# Mutating a nanobody against the PH domain of Opy1

The surface covered by this nanobody is a stretch of β-sheet and its adjoining loops, where aromatic and aliphatic side chains lie among charged ones, many of them basic. It belongs to the pleckstrin homology (PH) domain of Opy1, a protein from *Schizosaccharomyces pombe*.

Target sequence: RVLKSGWLIKKGHATSTKKQLWAVLRRDQLSFYKDEKEYKTKFIFPTQDISAVAYYKEKSPKTFFLYLNEKIIRLIATSNEDAEEWVHVLRSTTG

Starting nanobody (VHH): DVQLVESGGGLVQAGGSLRLSCAASGFTFRKYYMYWGRQAPGKGREWVSGIQTSGSETAYASSVKGRFTISRDNAKNTLYLQMNNLKPEDTALYYCVKANITDDDDDDDEDGEDYWGQGTQVTVSS

Computed backbone of the complex, before any changes:
Amino acid sequence: RVLKSGWLIKKGHATSTKKQLWAVLRRDQLSFYKDEKEYKTKFIFPTQDISAVAYYKEKSPKTFFLYLNEKIIRLIATSNEDAEEWVHVLRSTTG
Amino acid sequence: DVQLVESGGGLVQAGGSLRLSCAASGFTFRKYYMYWGRQAPGKGREWVSGIQTSGSETAYASSVKGRFTISRDNAKNTLYLQMNNLKPEDTALYYCVKANITDDDDDDDEDGEDYWGQGTQVTVSS
């Protein structure tokens, strides 16, 4: 049911302090919550809308990108290893 | 006003090459991630290739990896896509896209849409 969950920083908040969101990947959606309790949803992206996952590990090994149909978003994992796991599972799920 | 003007499209035989250019204005080009998207007739838009602000890191869709090369010239405010070994499947309207993503640690990326140019047509005949 849950393929992977964990803390990610999603850049795109208007005034920047880097704040972590609790991300939960299921087969049909990637959801972001305020915290692990999952009471308040911040963002939901259907996995069918994720057209590619880009990972520029040479210079930003914690950072990966989701290419939605008409925009790109940047996500920052807690470690290099966590980023690699996120990229792997996202690519396996989206395609 | 942001403007992205793509050029270099055309009709080419399978196995051929084209080089697309995108002239950018109305923003500080060197600060922004850029990418190419495409849309084949009757299909949705597809990401093709992206490039980091300095040009030092690139990424490619699996369908074009090894055949396409993205680059940028920040002095000329120009994004490029070198397309080699073209296939009929590559036929599409190709768009230059400005992402709302910079490398500045203090900037937030915008959650809104990226800015898409008007596109340049690439047609690959068999």

Residues are numbered sequentially along each chain, not by an antibody scheme. All structures and binding effects described here are computed, not measured. Each mutant is made from the running best, initially the starting design, and compared with it.

## Mutant 1: positions 35 and 110

The binder takes two mutations, Y to Q at position 35 in CDR1 and E to I at position 110 in CDR3. Y35 rests against target Y67 and I72, while E110 only grazes target G12.

It would seem that the pair leaves predicted affinity lower, and neither mutation is kept. The mutant cannot be placed reliably on the target. Loss of the aromatic ring is a plausible cause, but the two effects cannot be separated.

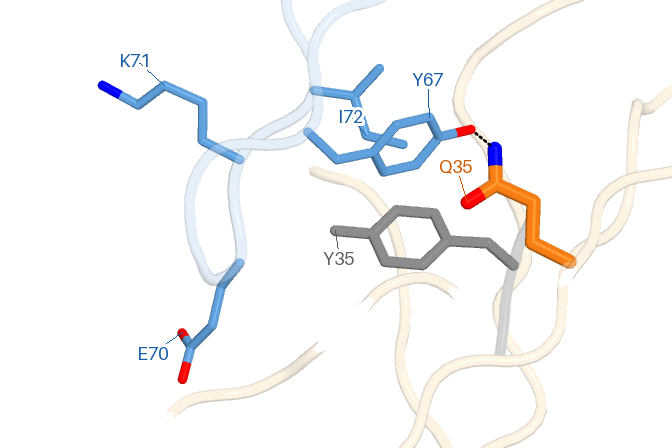
Y to Q at position 35 near target Y67, E70 and I72, with the old side chain gray, the new one orange and target residues blue. Throughout, dashed lines are the polar contacts of just the one model drawn; a bond that most other predictions lack is treated as absent in the text.

## Mutant 2: position 114

The mutation is D to E at position 114 in CDR3. D114 lies against target K71 and hydrogen-bonds to the backbone of target I72.

In terms of predicted binding, this is a step backward from the running best, so D114 stays. No dependable arrangement of the complex emerges. Since glutamate keeps the charge and adds a methylene group, side-chain length probably matters here.

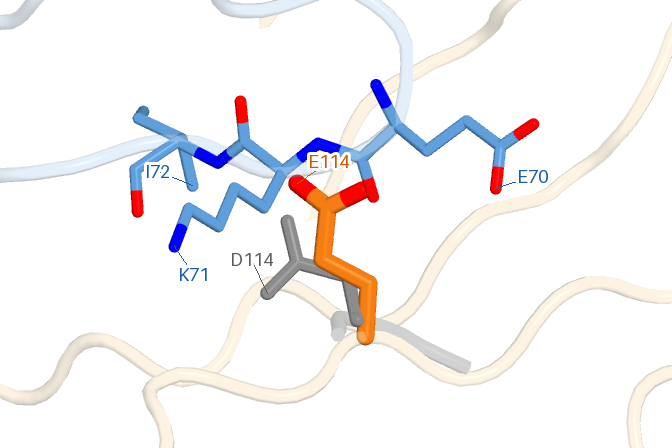
D to E at position 114, laid onto the earlier pose beside target E70, K71 and I72.

## Mutant 3: position 108

CDR3 is mutated from D to T at position 108. D108 contacts target G12, H13 and A14, and hydrogen-bonds to the A14 backbone.

The computed outcome is a less stable complex, and the mutation is dropped. The new contacts are uncertain, but a neutral, branched threonine may be a poor substitute for a carboxylate at the target's backbone.

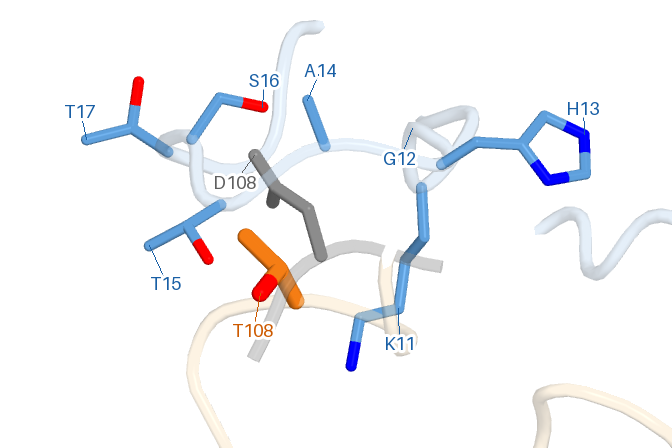
D to T at position 108, with the target segment from K11 to T17.

## Mutant 4: position 33

This mutant carries G in place of the CDR1 tyrosine that leans on target F65: the mutation is Y to G at position 33.

Predicted affinity appears to fall, and the running best is unchanged. The model settles on no trustworthy binding mode. Glycine removes the ring and loosens the backbone, either of which could account for the loss.

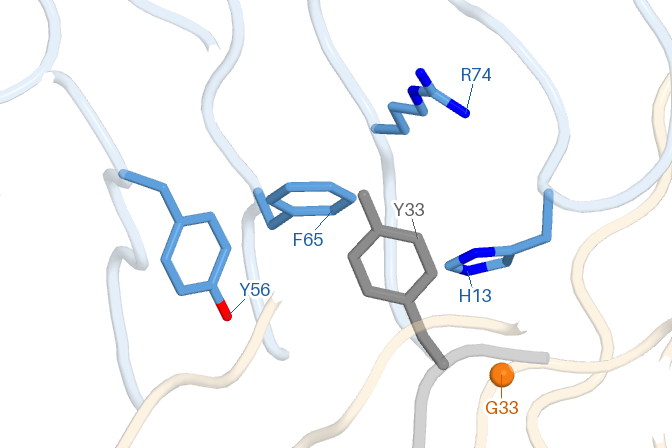
Y to G at position 33, with target H13, Y56, F65 and R74.

## Mutant 5: position 111

The mutation is D to Q at position 111 in CDR3. D111 touches target G12, and its backbone hydrogen-bonds to target K71.

Modelled binding is poorer than that of the running best, so D111 remains. The mutant's placement is unresolved. Glutamine could make the same backbone bond, which suggests that the lost charge or the added length is responsible.

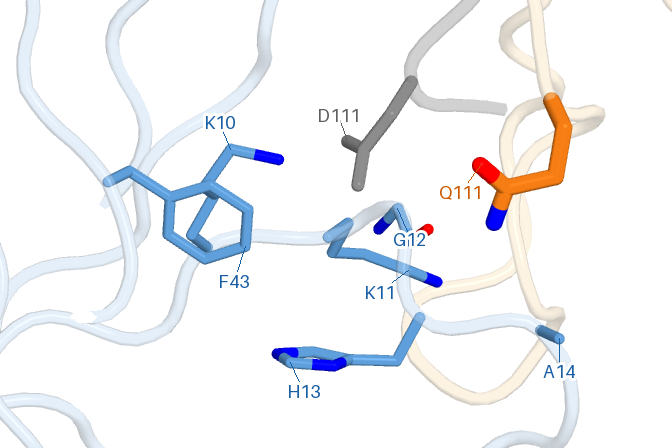
D to Q at position 111, laid onto the earlier pose near target K11, G12 and H13.

## Mutant 6: positions 101 and 108

Two CDR3 mutations come together, I to F at position 101 and D to I at position 108. I101 sits among target F65, I72, I73 and R74, and D108 meets the target from G12 to A14.

The pair is predicted to destabilize the complex and is discarded. No reliable contacts can be assigned. Phenylalanine may crowd its site, and isoleucine cannot make aspartate's side-chain hydrogen bond, but neither can be blamed alone.

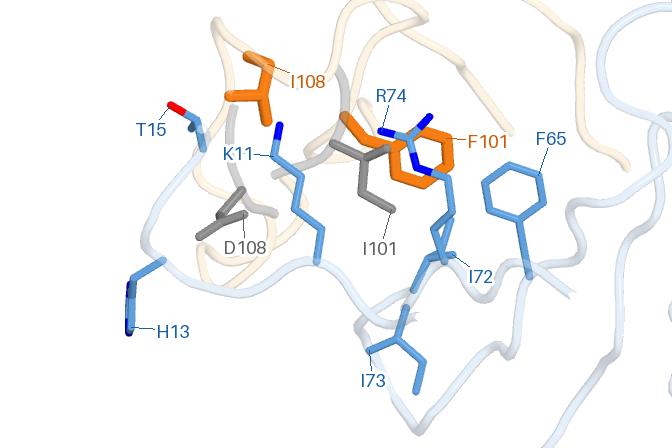
I to F at position 101 and D to I at position 108, with target H13, F65, I72 and R74.

## Mutant 7: position 112

The mutation is G to L at position 112, where CDR3 makes only glancing contact with target K71.

It would seem that leucine leaves computed affinity lower, and glycine is retained. The bound geometry is uncertain. The loop may need a conformation that glycine adopts easily, or it may lack room for a side chain.

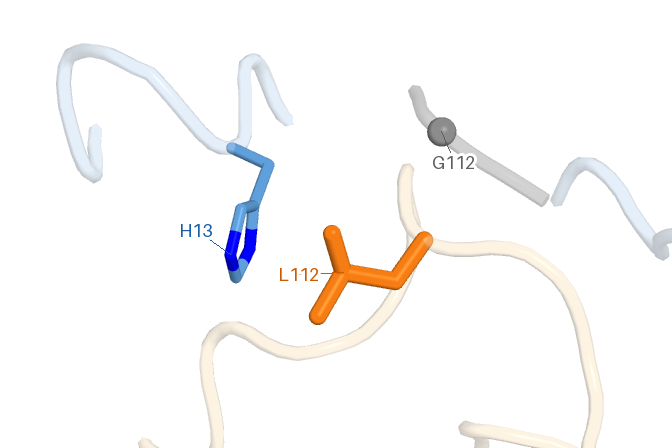
G to L at position 112, with target H13.

## Mutant 8: position 33

CDR1 is mutated from Y to F at position 33, removing the hydroxyl from the ring that contacts target F65.

In terms of predicted binding, this is a large improvement, and the mutant becomes the running best. The binder shifts on the target, and F33 nestles among target Y56, F65 and I72. Binder Y35 gives up target Y67 and gains a hydrogen bond to the backbone of target E70. Binder W47 gains contact with target S51 and N69, while binder E57 loses its hold on target K59. A hydroxyl is costly to bury without a partner, so removing it probably lets the ring settle into this hydrophobic patch.

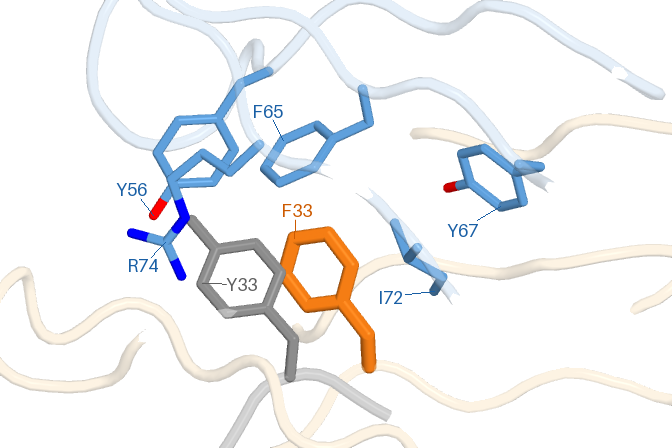
Y to F at position 33, with target Y56, F65, Y67 and I72.

## Mutant 9: position 33

The mutation is F to N at position 33, whose ring now meets target Y56, F65 and I72.

The computed outcome is a greatly destabilized complex, so F33 stays. No credible docking arrangement is found. Small, polar asparagine presumably cannot cover the patch. Together with the glycine and tyrosine results, this suggests a need for both bulk and nonpolar character.

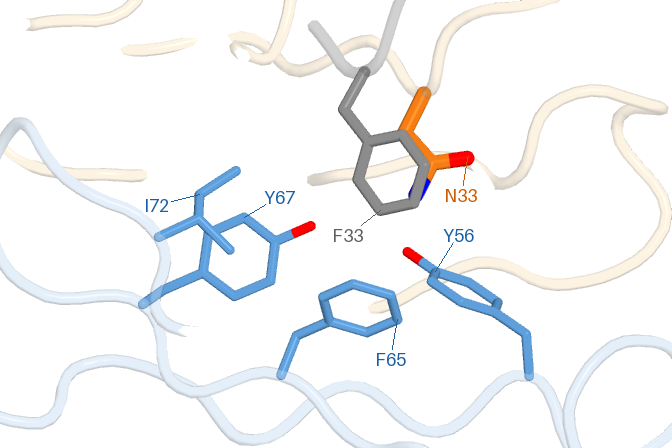
F to N at position 33, with target Y56, F65, Y67 and I72.

## Mutant 10: position 103

CDR3 is mutated from D to I at position 103, replacing a side chain that hydrogen-bonds to target Y56.

Predicted affinity seems to remain about where it was, and the mutation is not adopted. I103 bonds to target Y56 through its backbone instead, and binder T53 gains a hydrogen bond to target E58. These contacts may offset the lost carboxylate.

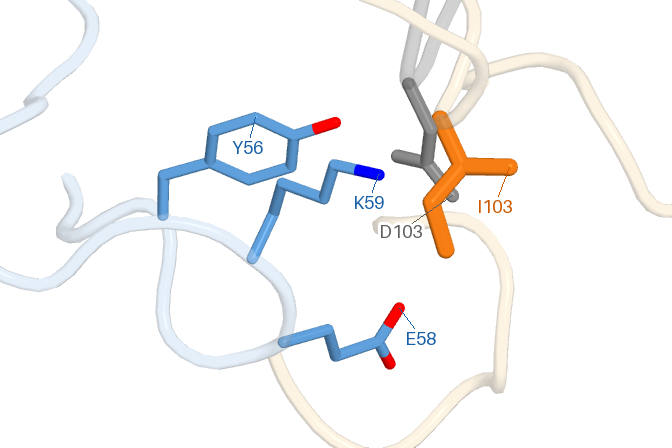
D to I at position 103, with target Y56, E58 and K59.

## Mutant 11: position 35

The mutation is Y to V at position 35 in CDR1. Y35 hydrogen-bonds to the backbone of target E70 and presses against target I72.

For modelled binding, this is a long step backward, and Y35 is kept. The mutant has no well-defined position on the target. Valine is hydrophobic but short and without a hydroxyl, so tyrosine's reach, its hydrogen bond or both appear important.

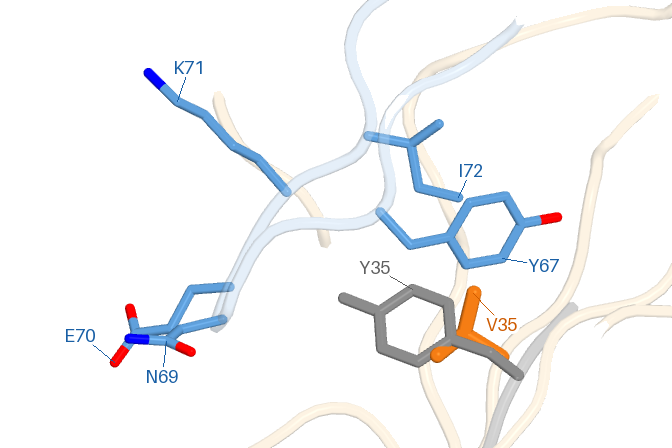
Y to V at position 35, with target Y67, E70 and I72.

## Mutant 12: positions 106 and 107

CDR3 takes D to P at position 106 and D to E at position 107. D106 only brushes target K11, to which the backbone of D107 hydrogen-bonds.

The pair is predicted to stabilize the complex, and both mutations enter the running best. P106 lies against target K18, R74 and I76, while E107 lightly touches target K11, S16 and K18. Binder S56 gains a hydrogen bond to target E58, and the backbone of binder D109 gains one to target K11. Binder D105 loses a salt bridge to target R74. The loop may fit better overall, although neither mutation can be credited alone.

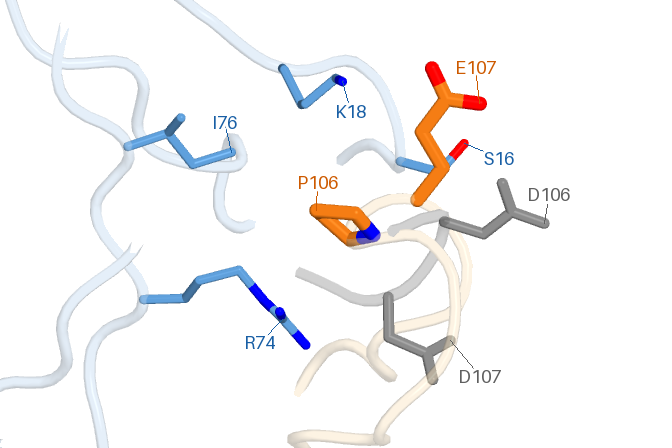
D to P at position 106 and D to E at position 107, with the old binder laid onto the new pose near target S16, K18, R74 and I76.

## Mutant 13: position 52

The mutation is Q to D at position 52 in CDR2. Q52 hydrogen-bonds to the backbone of target Y55.

It would seem that aspartate leaves predicted affinity lower, so Q52 stays. D52 contacts target Y56 and forms a salt bridge with target K59, while binder E57 and D111 gain contacts with target Y56 and H13, respectively. However, hydrogen bonds from binder S56 to target E58 and from the binder D103 backbone to target Y56 disappear. The salt bridge apparently cannot repay these losses and that of glutamine's own bond.

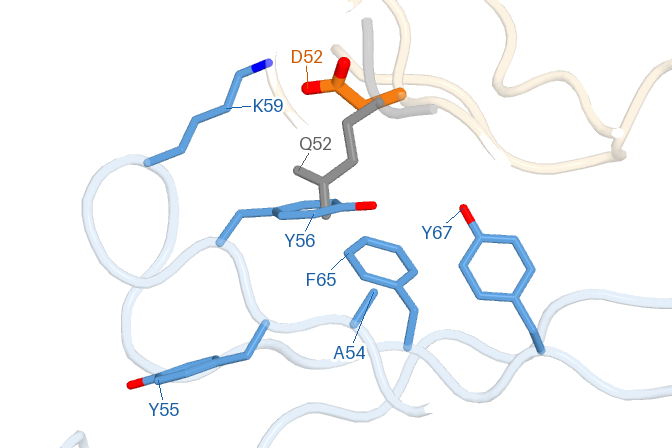
Q to D at position 52, with target Y55, Y56 and K59.

## Mutant 14: position 106

CDR3 is mutated from P to V at position 106, where proline touches target K18, R74 and I76.

In predicted binding, this is neither a clear gain nor a clear loss, and P106 remains. V106 makes no lasting target contact. Binder S56 loses its bond to target E58, binder I101 leaves target R74, and binder D103 bonds to target Y56 by its side chain instead of its backbone. Proline's contacts thus look dispensable, and mutant 12 may owe more to removing D106 or introducing E107.

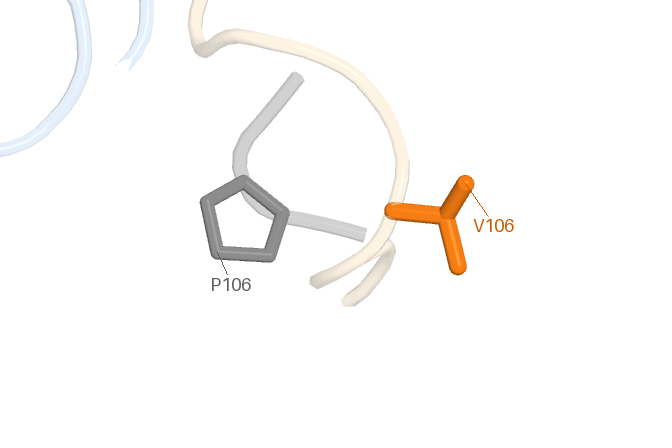
P to V at position 106, with the old binder laid onto the new pose and no target residue near enough to draw.

## Mutant 15: position 104

The mutation is D to T at position 104, a CDR3 residue that just reaches target R74.

The computed stability of the complex is essentially unchanged, and D104 is retained. Threonine makes the same marginal contact, which suggests that neither side chain contributes much in this design.

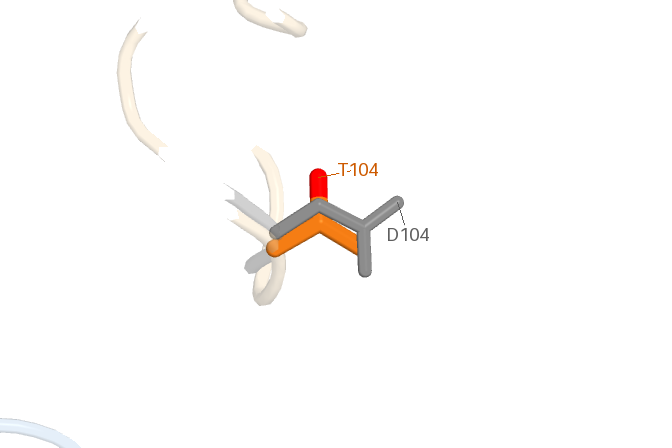
D to T at position 104, with no target residue near enough to draw.

## Mutant 16: position 35

Y to V at position 35 is now made in the binder carrying P106 and E107. Y35 still contacts target I72 and bonds to the backbone of target E70.

Predicted affinity comes out far lower, and the mutation is rejected. Once again the complex cannot be modelled with confidence. The altered CDR3 apparently does not relieve the dependence on this tyrosine.

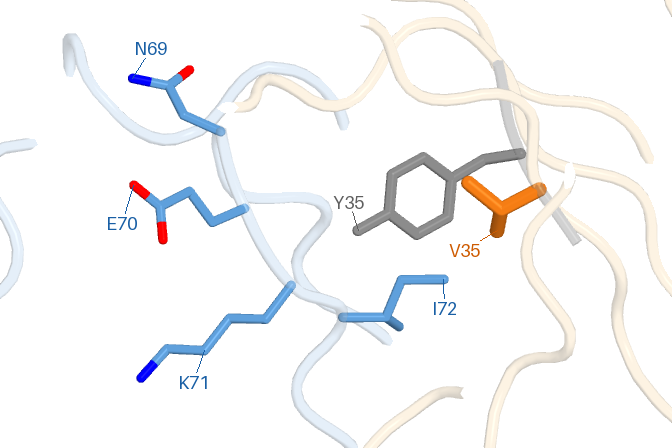
Y to V at position 35, with target N69, E70, K71 and I72.

## Mutant 17: position 101

CDR3 is mutated from I to M at position 101. Isoleucine rests on target F65, I72 and R74.

In terms of modelled binding, this is a large step backward, so I101 stays. Methionine touches the same target residues and adds I73. Elsewhere, binder R45 loses its salt bridge to target E70, and binder S56 and D109 lose their hydrogen bonds to target E58 and K11. A longer, flexible side chain may seat the binder less well than a compact, branched one, even while touching more of the target.

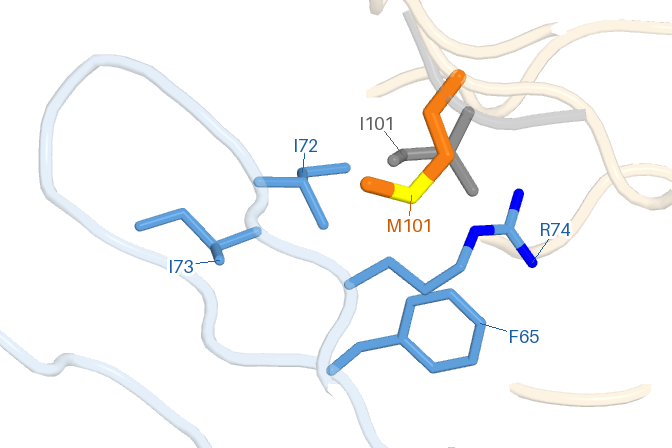
I to M at position 101, with target F65, I72, I73 and R74.

## Mutant 18: position 105

The mutation is D to P at position 105 in CDR3. In the running best, D105 has no persistent contact with the target.

The predicted outcome is a more stable complex, and this mutant becomes the running best. P105 makes no persistent contact either, so contacts do not explain the gain. Proline may stiffen the loop in a useful shape or reduce repulsion within its run of acidic residues.

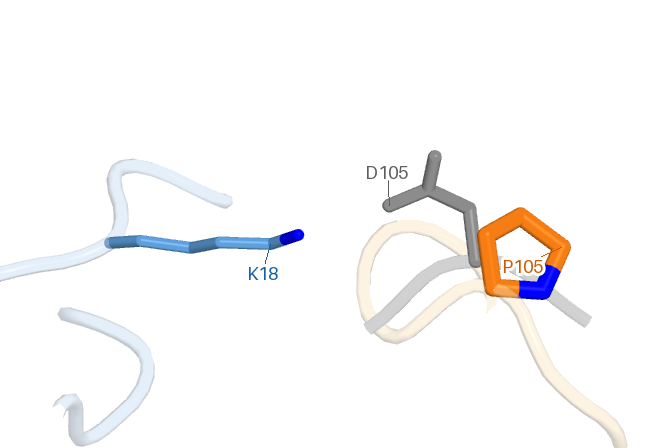
D to P at position 105, with target K18.

## The resulting design

The best design overall is mutant 18, which carries Y to F at position 33, D to P at positions 105 and 106, and D to E at position 107. Its predicted binding is far better than that of the starting design, although the modelled interface is only moderately certain.

Final nanobody: DVQLVESGGGLVQAGGSLRLSCAASGFTFRKYFMYWGRQAPGKGREWVSGIQTSGSETAYASSVKGRFTISRDNAKNTLYLQMNNLKPEDTALYYCVKANITDDPPEDDEDGEDYWGQGTQVTVSS

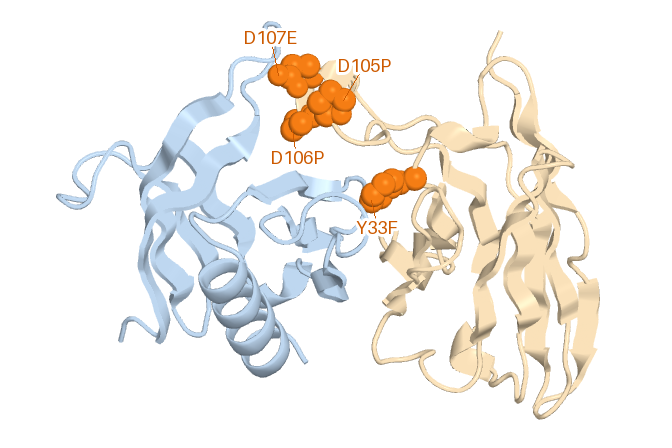
The whole final complex, with the target pale blue, the binder pale orange and side chains that differ from the start as orange spheres.

## What the target wants from a binder

The predictions favor closely fitted side chains over target Y56, F65 and I72. Binder position 33 does best with a nonpolar phenylalanine ring, position 35 with a tyrosine that also reaches the backbone of target E70, and position 101 with compact isoleucine. Smaller residues at 33 or 35, and methionine at 101, are best avoided.

Around this core, the predictions favor glutamine at binder position 52, which bonds to the backbone of target Y55. Binder W47 covers target A52 and Y67, binder R45 pairs with target E70, and binder D109 pairs with target R74, although these positions are untested. In the starting design, every replacement tried at binder D108, D111, G112 or D114 lowers predicted affinity.

The CDR3 stretch from 103 to 107 is more tolerant. The predictions favor proline at 105, and proline or valine at 106 alongside glutamate at 107. Even against a target surface rich in basic residues, loop shape here appears to matter more than keeping every negative charge.